User: A phenylalanine near the start of the target, an SDR family oxidoreductase from Halocatena, lies among the side chains of a nanobody. What holds the two together?

Target: MAHDAFGGIDILVNNAGGSFGEDGKVHTVDTSTWEKSLGANLTGPYLCSREVIPLMAEGGGGSIVHVSTANALTGIGATAYSAAKAGLYALSRMIAVHYGPHDIRSNVISLGTIMTEQRQERMNNPPTETHQELLDEYPLGRFGWPEEVADTVLFLASSRSSFVTGVEFPVDGGLTAGLSQQFHRPVSNVEETPHRRSR

Starting nanobody: QVQLVESGGGLVQAGDSLRLSCAASGLTIEFARMGWFRQAPGREREFVASISTGGNTTYGTDSVKGRFAISRDNAKNTMYLQMNSLKPEDTAVYYCAADVPVISLSLETYWGQGTQVTVSS

Co-folded model of the target and the binder:
Amino acid sequence: MAHDAFGGIDILVNNAGGSFGEDGKVHTVDTSTWEKSLGANLTGPYLCSREVIPLMAEGGGGSIVHVSTANALTGIGATAYSAAKAGLYALSRMIAVHYGPHDIRSNVISLGTIMTEQRQERMNNPPTETHQELLDEYPLGRFGWPEEVADTVLFLASSRSSFVTGVEFPVDGGLTAGLSQQFHRPVSNVEETPHRRSR
Amino acid sequence: QVQLVESGGGLVQAGDSLRLSCAASGLTIEFARMGWFRQAPGREREFVASISTGGNTTYGTDSVKGRFAISRDNAKNTMYLQMNSLKPEDTAVYYCAADVPVISLSLETYWGQGTQVTVSS
């Protein structure tokens, strides 16, 4: 294993998987596509965690970060992908609770839209009303950057988060924090506390 | 740009001590598993010691264990290798290395340029 060079392992980032092309609606998803998506997005992280946990325990602890999706929380996107990614929440909690005595932490990050190089190429083709409608649902008014995800992973992987385990950590610009933005008007004017010496 | 710069090497006599330093820039060592490796002429690079993000230490061989001590100072962004009771067979170029999650969310290994340690009889 690549980590054997350092005589141990204390960080695992489960970022494998992806959405497969015929993943669609519940009644139309082919069972082979369903199984393939579960394999890549849930079974893979399980197998990696299974292999790493004894090594982390032997080395005095570790941190596992599972990469999931805001889609798993909201019914947006592909069926099999979202179901598999939601399974990571339970897997993570099982690890956190059962291996906490071995100083093994396990946490999930749930990503909104991240502007990877590939997605930048796709969205630099003609912008659509769909892009703006999606942006409007983000309280921060923008998509995330890979650097912002990496910073969160670094925090969860390091001793700076030593008391953080078993949590689902949204990295989604506020996407899943509320209902549609059309029903929640943001504060348009942020004013100083009125009257320092009045009244 | 990640840079790892080793220092503290030199020529010493058997039985002496040296303290190697690895100063990092472009990388915060608190987030990395840090390690020391060495390579003697005509031999393959070998693992000497590492320290996890949580501070747990690992040593490569029994001959190193007990004589060498790895440590880190996160405030100075610097890792150390205290080498005691040095022997001629410890003669090598010593490299520091870091293994850290990067933007692609994979672990990447960064290497320093090395510092020469020569132990004479």

Advisor: That is the target's Phe6, surrounded by the nanobody's Phe37, Phe47, Ser50, Ala97, Asp99 and Thr109. Elsewhere, the target's Asp10 and Arg160 form salt bridges, and CDR3 covers a largely hydrophobic patch. All structures and verdicts here come from computation, with no affinity measured.

Numbering is sequential along each chain. Mutations are in the nanobody, and the contact partners named are the target's. Each mutant is built on and compared with the reference, the best design so far.

User: What happens with Phe31Tyr, Ser52His and Leu105Tyr?

Advisor: The mutant ranks far worse and has no reliable pose. In the reference, Phe31 lies against Leu154, Ser158 and Arg160, Ser52 against Asp10, and Leu105 against Asn15, Val149, Ala150 and Val153. Each replacement is larger, so crowding is plausible, but none can be singled out.

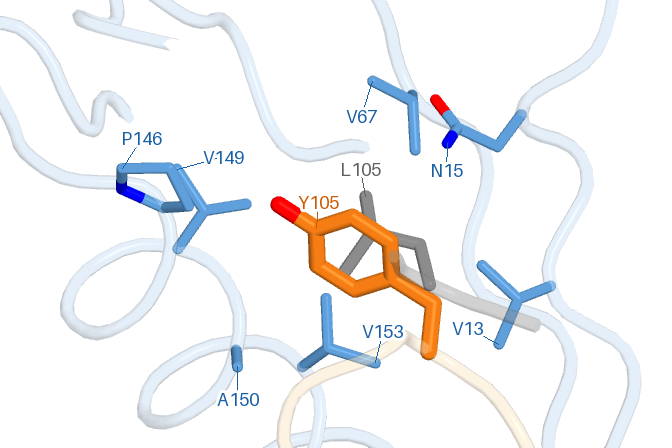
Leu105Tyr near the target's Val149, Ala150 and Val153, with the old side chain gray, the new one orange and target residues blue. Only one of the repeated predictions is pictured each time, with dashes for its possible hydrogen bonds; the description keeps to bonds found in a majority of the models.

User: And Arg33Gln, Asp99Leu and Leu107Ile?

Advisor: This is a poorer predicted binder, with an uncertain placement. Arg33 and Asp99 both contact Phe6 in the reference, while Leu107 grazes Ile11. Neutral glutamine cannot keep Arg33's salt bridge to Asp10, which may contribute.

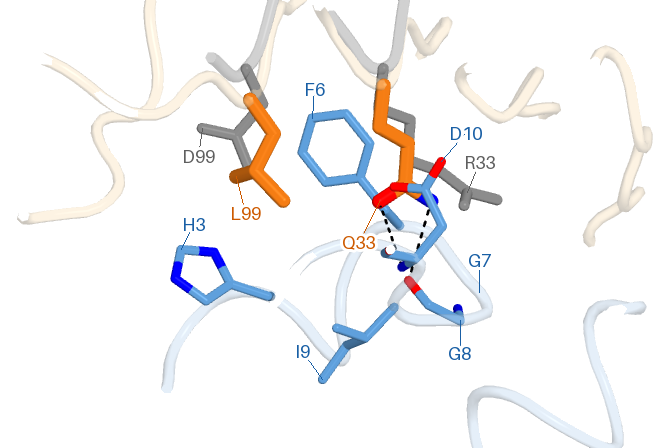
Arg33Gln and Asp99Leu with the target's Phe6, Gly8 and Asp10.

User: What does Thr58Asn do alone?

Advisor: It brings a large predicted loss, and no dependable pose. Thr58, in CDR2, rests on Gly7. Its compact, methyl-bearing side chain may suit that exposed backbone better than a polar amide does.

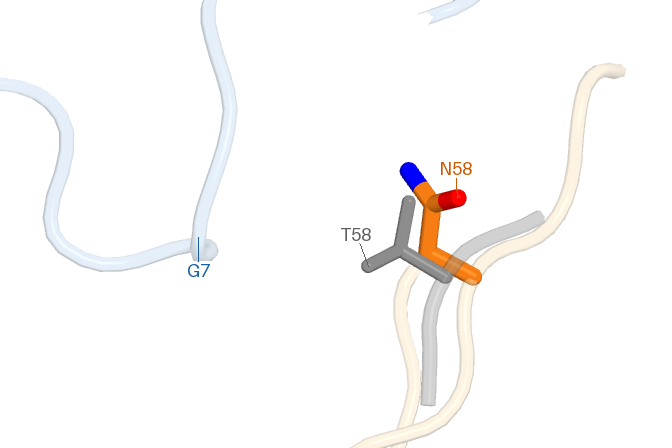
Thr58Asn beside the target's Gly7.

User: How about Phe31Arg, Thr53Arg and Asn56Tyr?

Advisor: They are predicted to be very harmful together, leaving the pose unresolved. Thr53 normally hydrogen-bonds to Asp10, and Asn56 to the backbone of Gly59 and Gly60. Bulky replacements could disrupt those bonds, and Arg31 could repel Arg160.

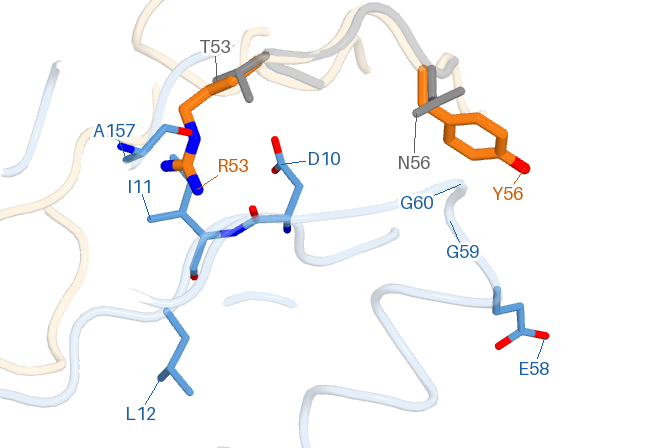
Thr53Arg and Asn56Tyr laid onto the reference pose, near the target's Asp10, Gly59 and Gly60.

User: What about Pro101Val in CDR3?

Advisor: It is predicted to be harmless, ranking about level, and is not kept. Proline's packing against Ile11 and Leu154 becomes a lighter touch that extends to Val13 and Val153. Glu30 loses its packing on Arg160, and Phe31 on Leu154. Either small nonpolar residue seems acceptable here.

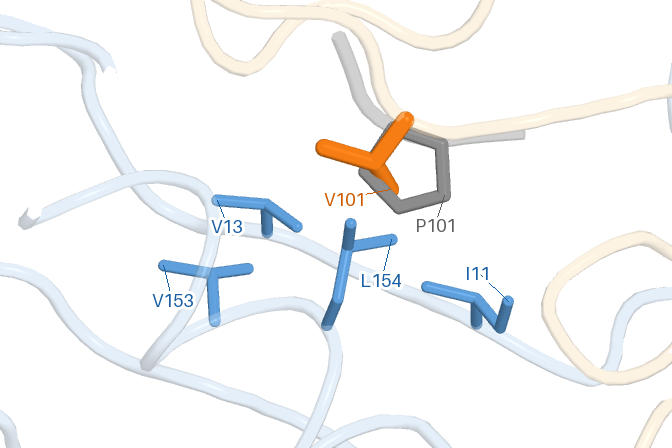
Pro101Val among the target's Ile11, Val13, Val153 and Leu154.

User: And next door, Val102Thr?

Advisor: The mutant is predicted to bind much more weakly, with no trustworthy pose. Val102 only brushes Ala150, and threonine has nearly the same shape, so the contacts do not explain this.

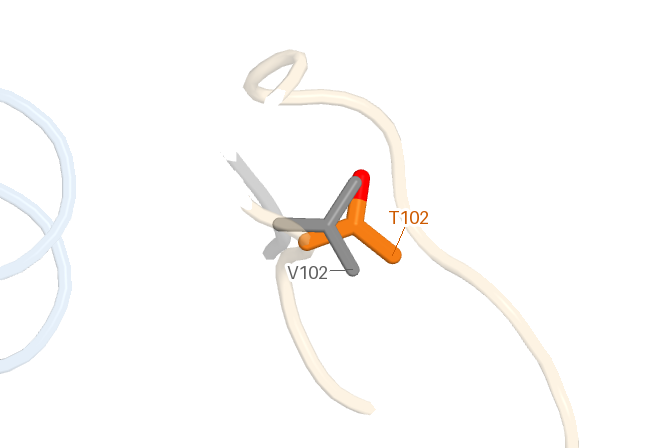
Val102Thr, with no target residue close enough to be drawn.

User: What does Glu30Trp do in CDR1?

Advisor: It ranks far worse and cannot be placed reliably. Glu30 forms a salt bridge with Arg160, and tryptophan removes the charge while adding bulk, either of which could be costly.

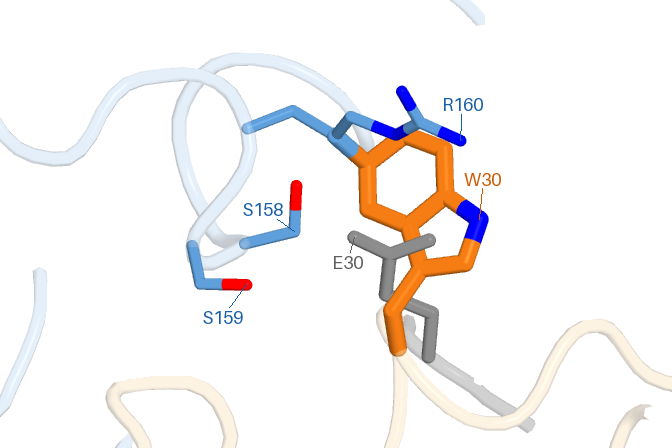
Glu30Trp near the target's Ser158, Ser159 and Arg160.

User: What of Glu30Asp with Gly54Ser and Asn56Tyr?

Advisor: The predicted loss is large, and the pose is again uncertain. Aspartate retains the charge facing Arg160, and Gly54 has no stable contact. Tyrosine removes the amide that bonds to the Gly59 and Gly60 backbone, making it a suspect, though it is not tested alone.

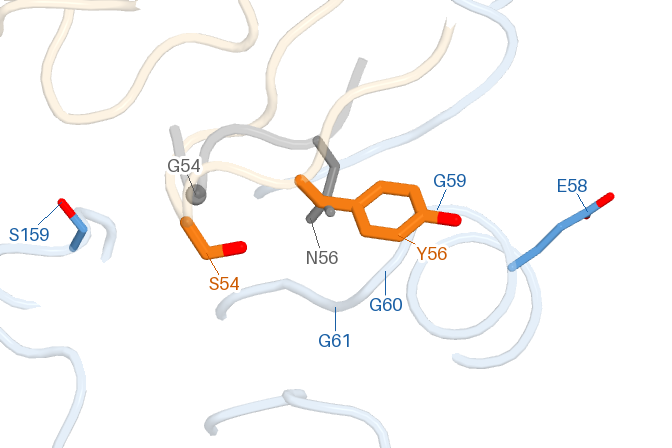
Asn56Tyr and Gly54Ser near the target's Gly59, Gly60 and Ser159.

User: How does Thr109Ile fare?

Advisor: It is a better predicted binder and becomes the reference. Threonine contacts Phe6, whereas isoleucine also reaches Ala2 and His3, so the larger nonpolar side chain probably covers this region better. Asp99 now meets His3, Pro101 reaches Val13, and Ser104's backbone hydrogen-bonds to Asn15.

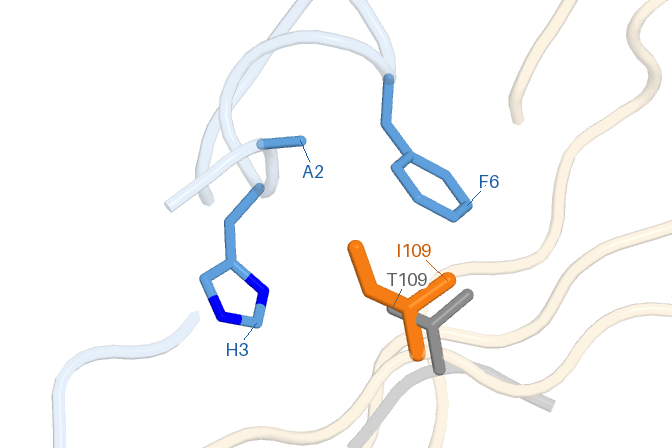
Thr109Ile with the target's Ala2, His3 and Phe6.

User: What about Asp99Leu on that background?

Advisor: It ranks worse and is set aside. Leucine still contacts Phe6 but gives up aspartate's packing and hydrogen bond with His3. Although Leu105 gains Val13, Pro101 loses it, Ile103 leaves Glu147, and Ser104's bond to Asn15 disappears. The effect seems to spread along CDR3.

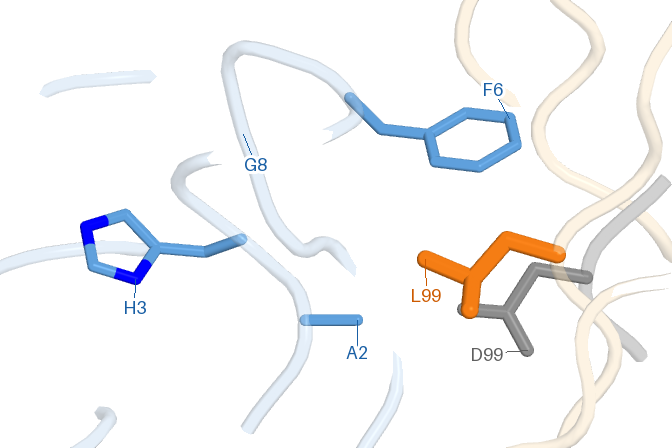
Asp99Leu near the target's His3 and Phe6.

User: And Ile29Val, Asp99Leu and Val102Thr together?

Advisor: This mutant is predicted to bind more tightly, and all three mutations enter the reference. Leu99 lies against Ala2 as well as Phe6, Thr53 gains Ile11, and Pro101 gains Val153. Ser104's bond to Asn15 goes, as do the contacts of Asp99, Leu107 and Ile109 with His3.

Position 29 still has no stable contact, and 102 still just brushes Ala150. Asp99Leu and Val102Thr each rank worse alone, so their effects appear to depend on context, which the contacts do not fully explain.

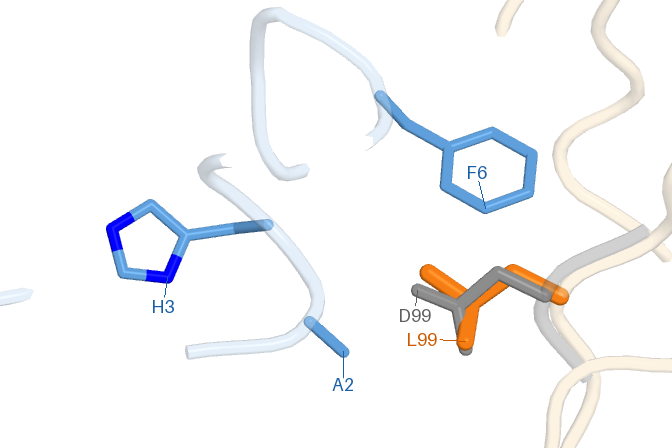
Asp99Leu with the target's Ala2, His3 and Phe6.

User: What comes of Gly35Val, Leu99Tyr and Ile103Phe?

Advisor: A much poorer predicted binder, without a credible pose. Gly35 and Leu99 border Phe6, and Ile103 sits against Pro146 and Glu147. All three grow, perhaps beyond the available room.

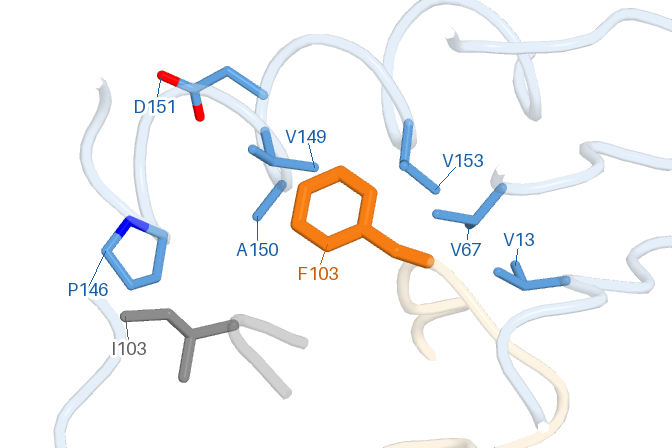
Ile103Phe laid onto the reference pose, near the target's Pro146, Val149 and Ala150.

User: And Phe31His, Thr102Ile and Ile103Arg?

Advisor: These rank far worse, with no settled placement. Histidine puts a more polar ring by Leu154, and arginine brings a long, charged chain toward Pro146, though Glu147 is nearby. Thr102 has only a glancing contact with Ala150. Their separate effects are unknown.

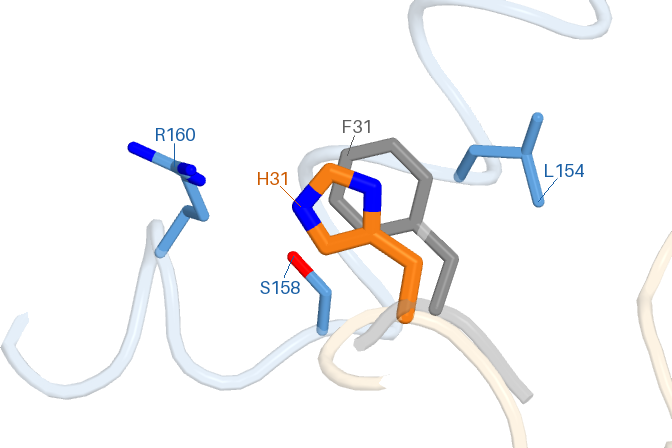
Phe31His beside the target's Leu154, Ser158 and Arg160.

User: What about Phe31Gly, Asn56Val and Ile109Arg?

Advisor: The mutant is predicted to bind far more weakly. Gly31 loses Arg160 and only skims Ile11, Leu154 and Ser158. Val56 cannot make asparagine's side-chain hydrogen bond to Gly60, while Arg109 still contacts Phe6. Arg33 gains a bond to the Phe6 backbone and Ile103 reaches Ala150, apparently too little to compensate.

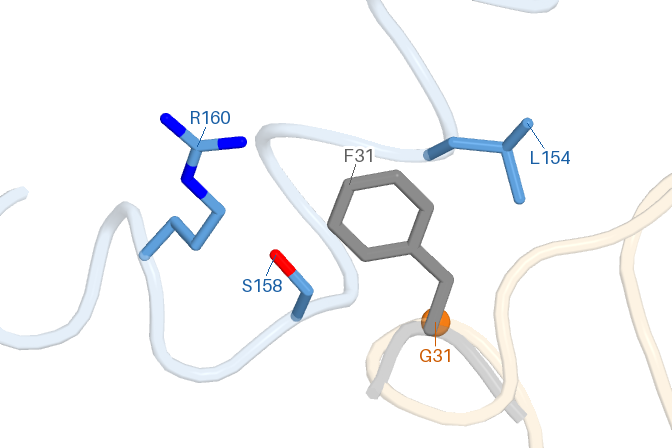
Phe31Gly with the target's Leu154, Ser158 and Arg160.

User: How do Glu30Asp, Val100Ala and Pro101Val fare?

Advisor: They give a predicted gain and are all kept. Asp30 preserves the Arg160 salt bridge with less packing, Ala100 gives up a faint contact with Leu154, and Val101 touches Ile11, Val13, Val153 and Leu154 more lightly than proline. These looser contacts do not explain the gain, and no single mutation can take the credit.

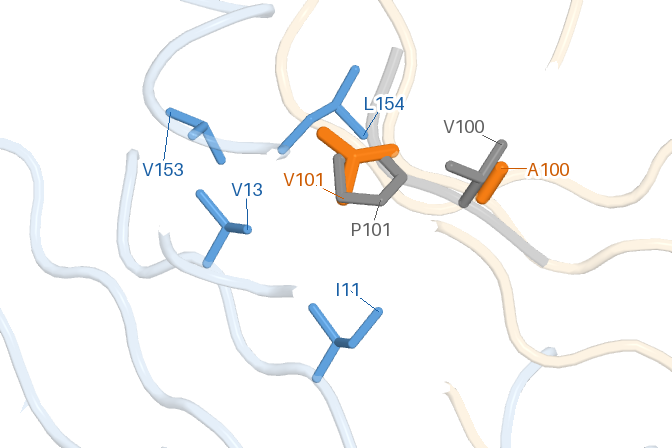
Pro101Val and Val100Ala near the target's Ile11, Val13, Val153 and Leu154.

User: Which design is best overall?

Advisor: That one, which ranks far better than the start and has a confidently predicted interface. It carries Ile29Val, Glu30Asp, Asp99Leu, Val100Ala, Pro101Val, Val102Thr and Thr109Ile.

Final nanobody: QVQLVESGGGLVQAGDSLRLSCAASGLTVDFARMGWFRQAPGREREFVASISTGGNTTYGTDSVKGRFAISRDNAKNTMYLQMNSLKPEDTAVYYCAALAVTISLSLEIYWGQGTQVTVSS

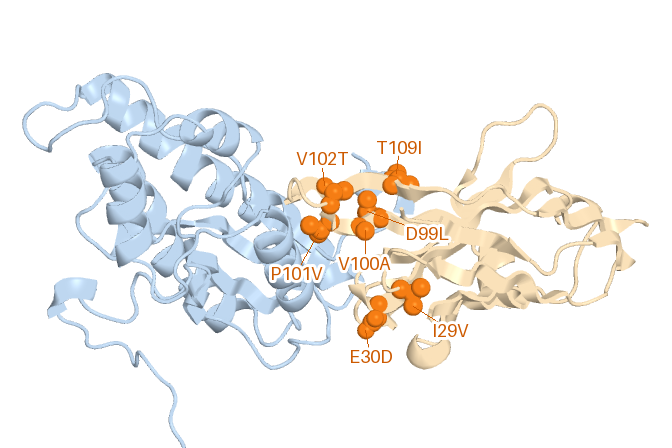
The final complex, with the target pale blue, the nanobody pale orange and side chains that differ from the start as orange spheres.

User: So what does this target want from a binder?

Advisor: The predictions favor a largely nonpolar enclosure for its Phe6, made by the nanobody's Phe37, Phe47, Ala97 and Ile109, with Leu99 helpful only in combination. They favor an acidic residue at 30 facing Arg160, and Thr58 against Gly7.

The best design also retains Arg33 and Thr53 for Asp10, Asn56 for the Gly60 backbone, Phe31 over Leu154, and aliphatic Ile103 and Leu105 along the target's helix from Pro146 to Val153. These are only changed in groups, so their individual importance is less certain.

The predictions argue against tryptophan at 30, asparagine at 58, and combinations that enlarge closely fitted side chains or remove polar contacts. A mutation that ranks poorly alone may still belong in a better combination.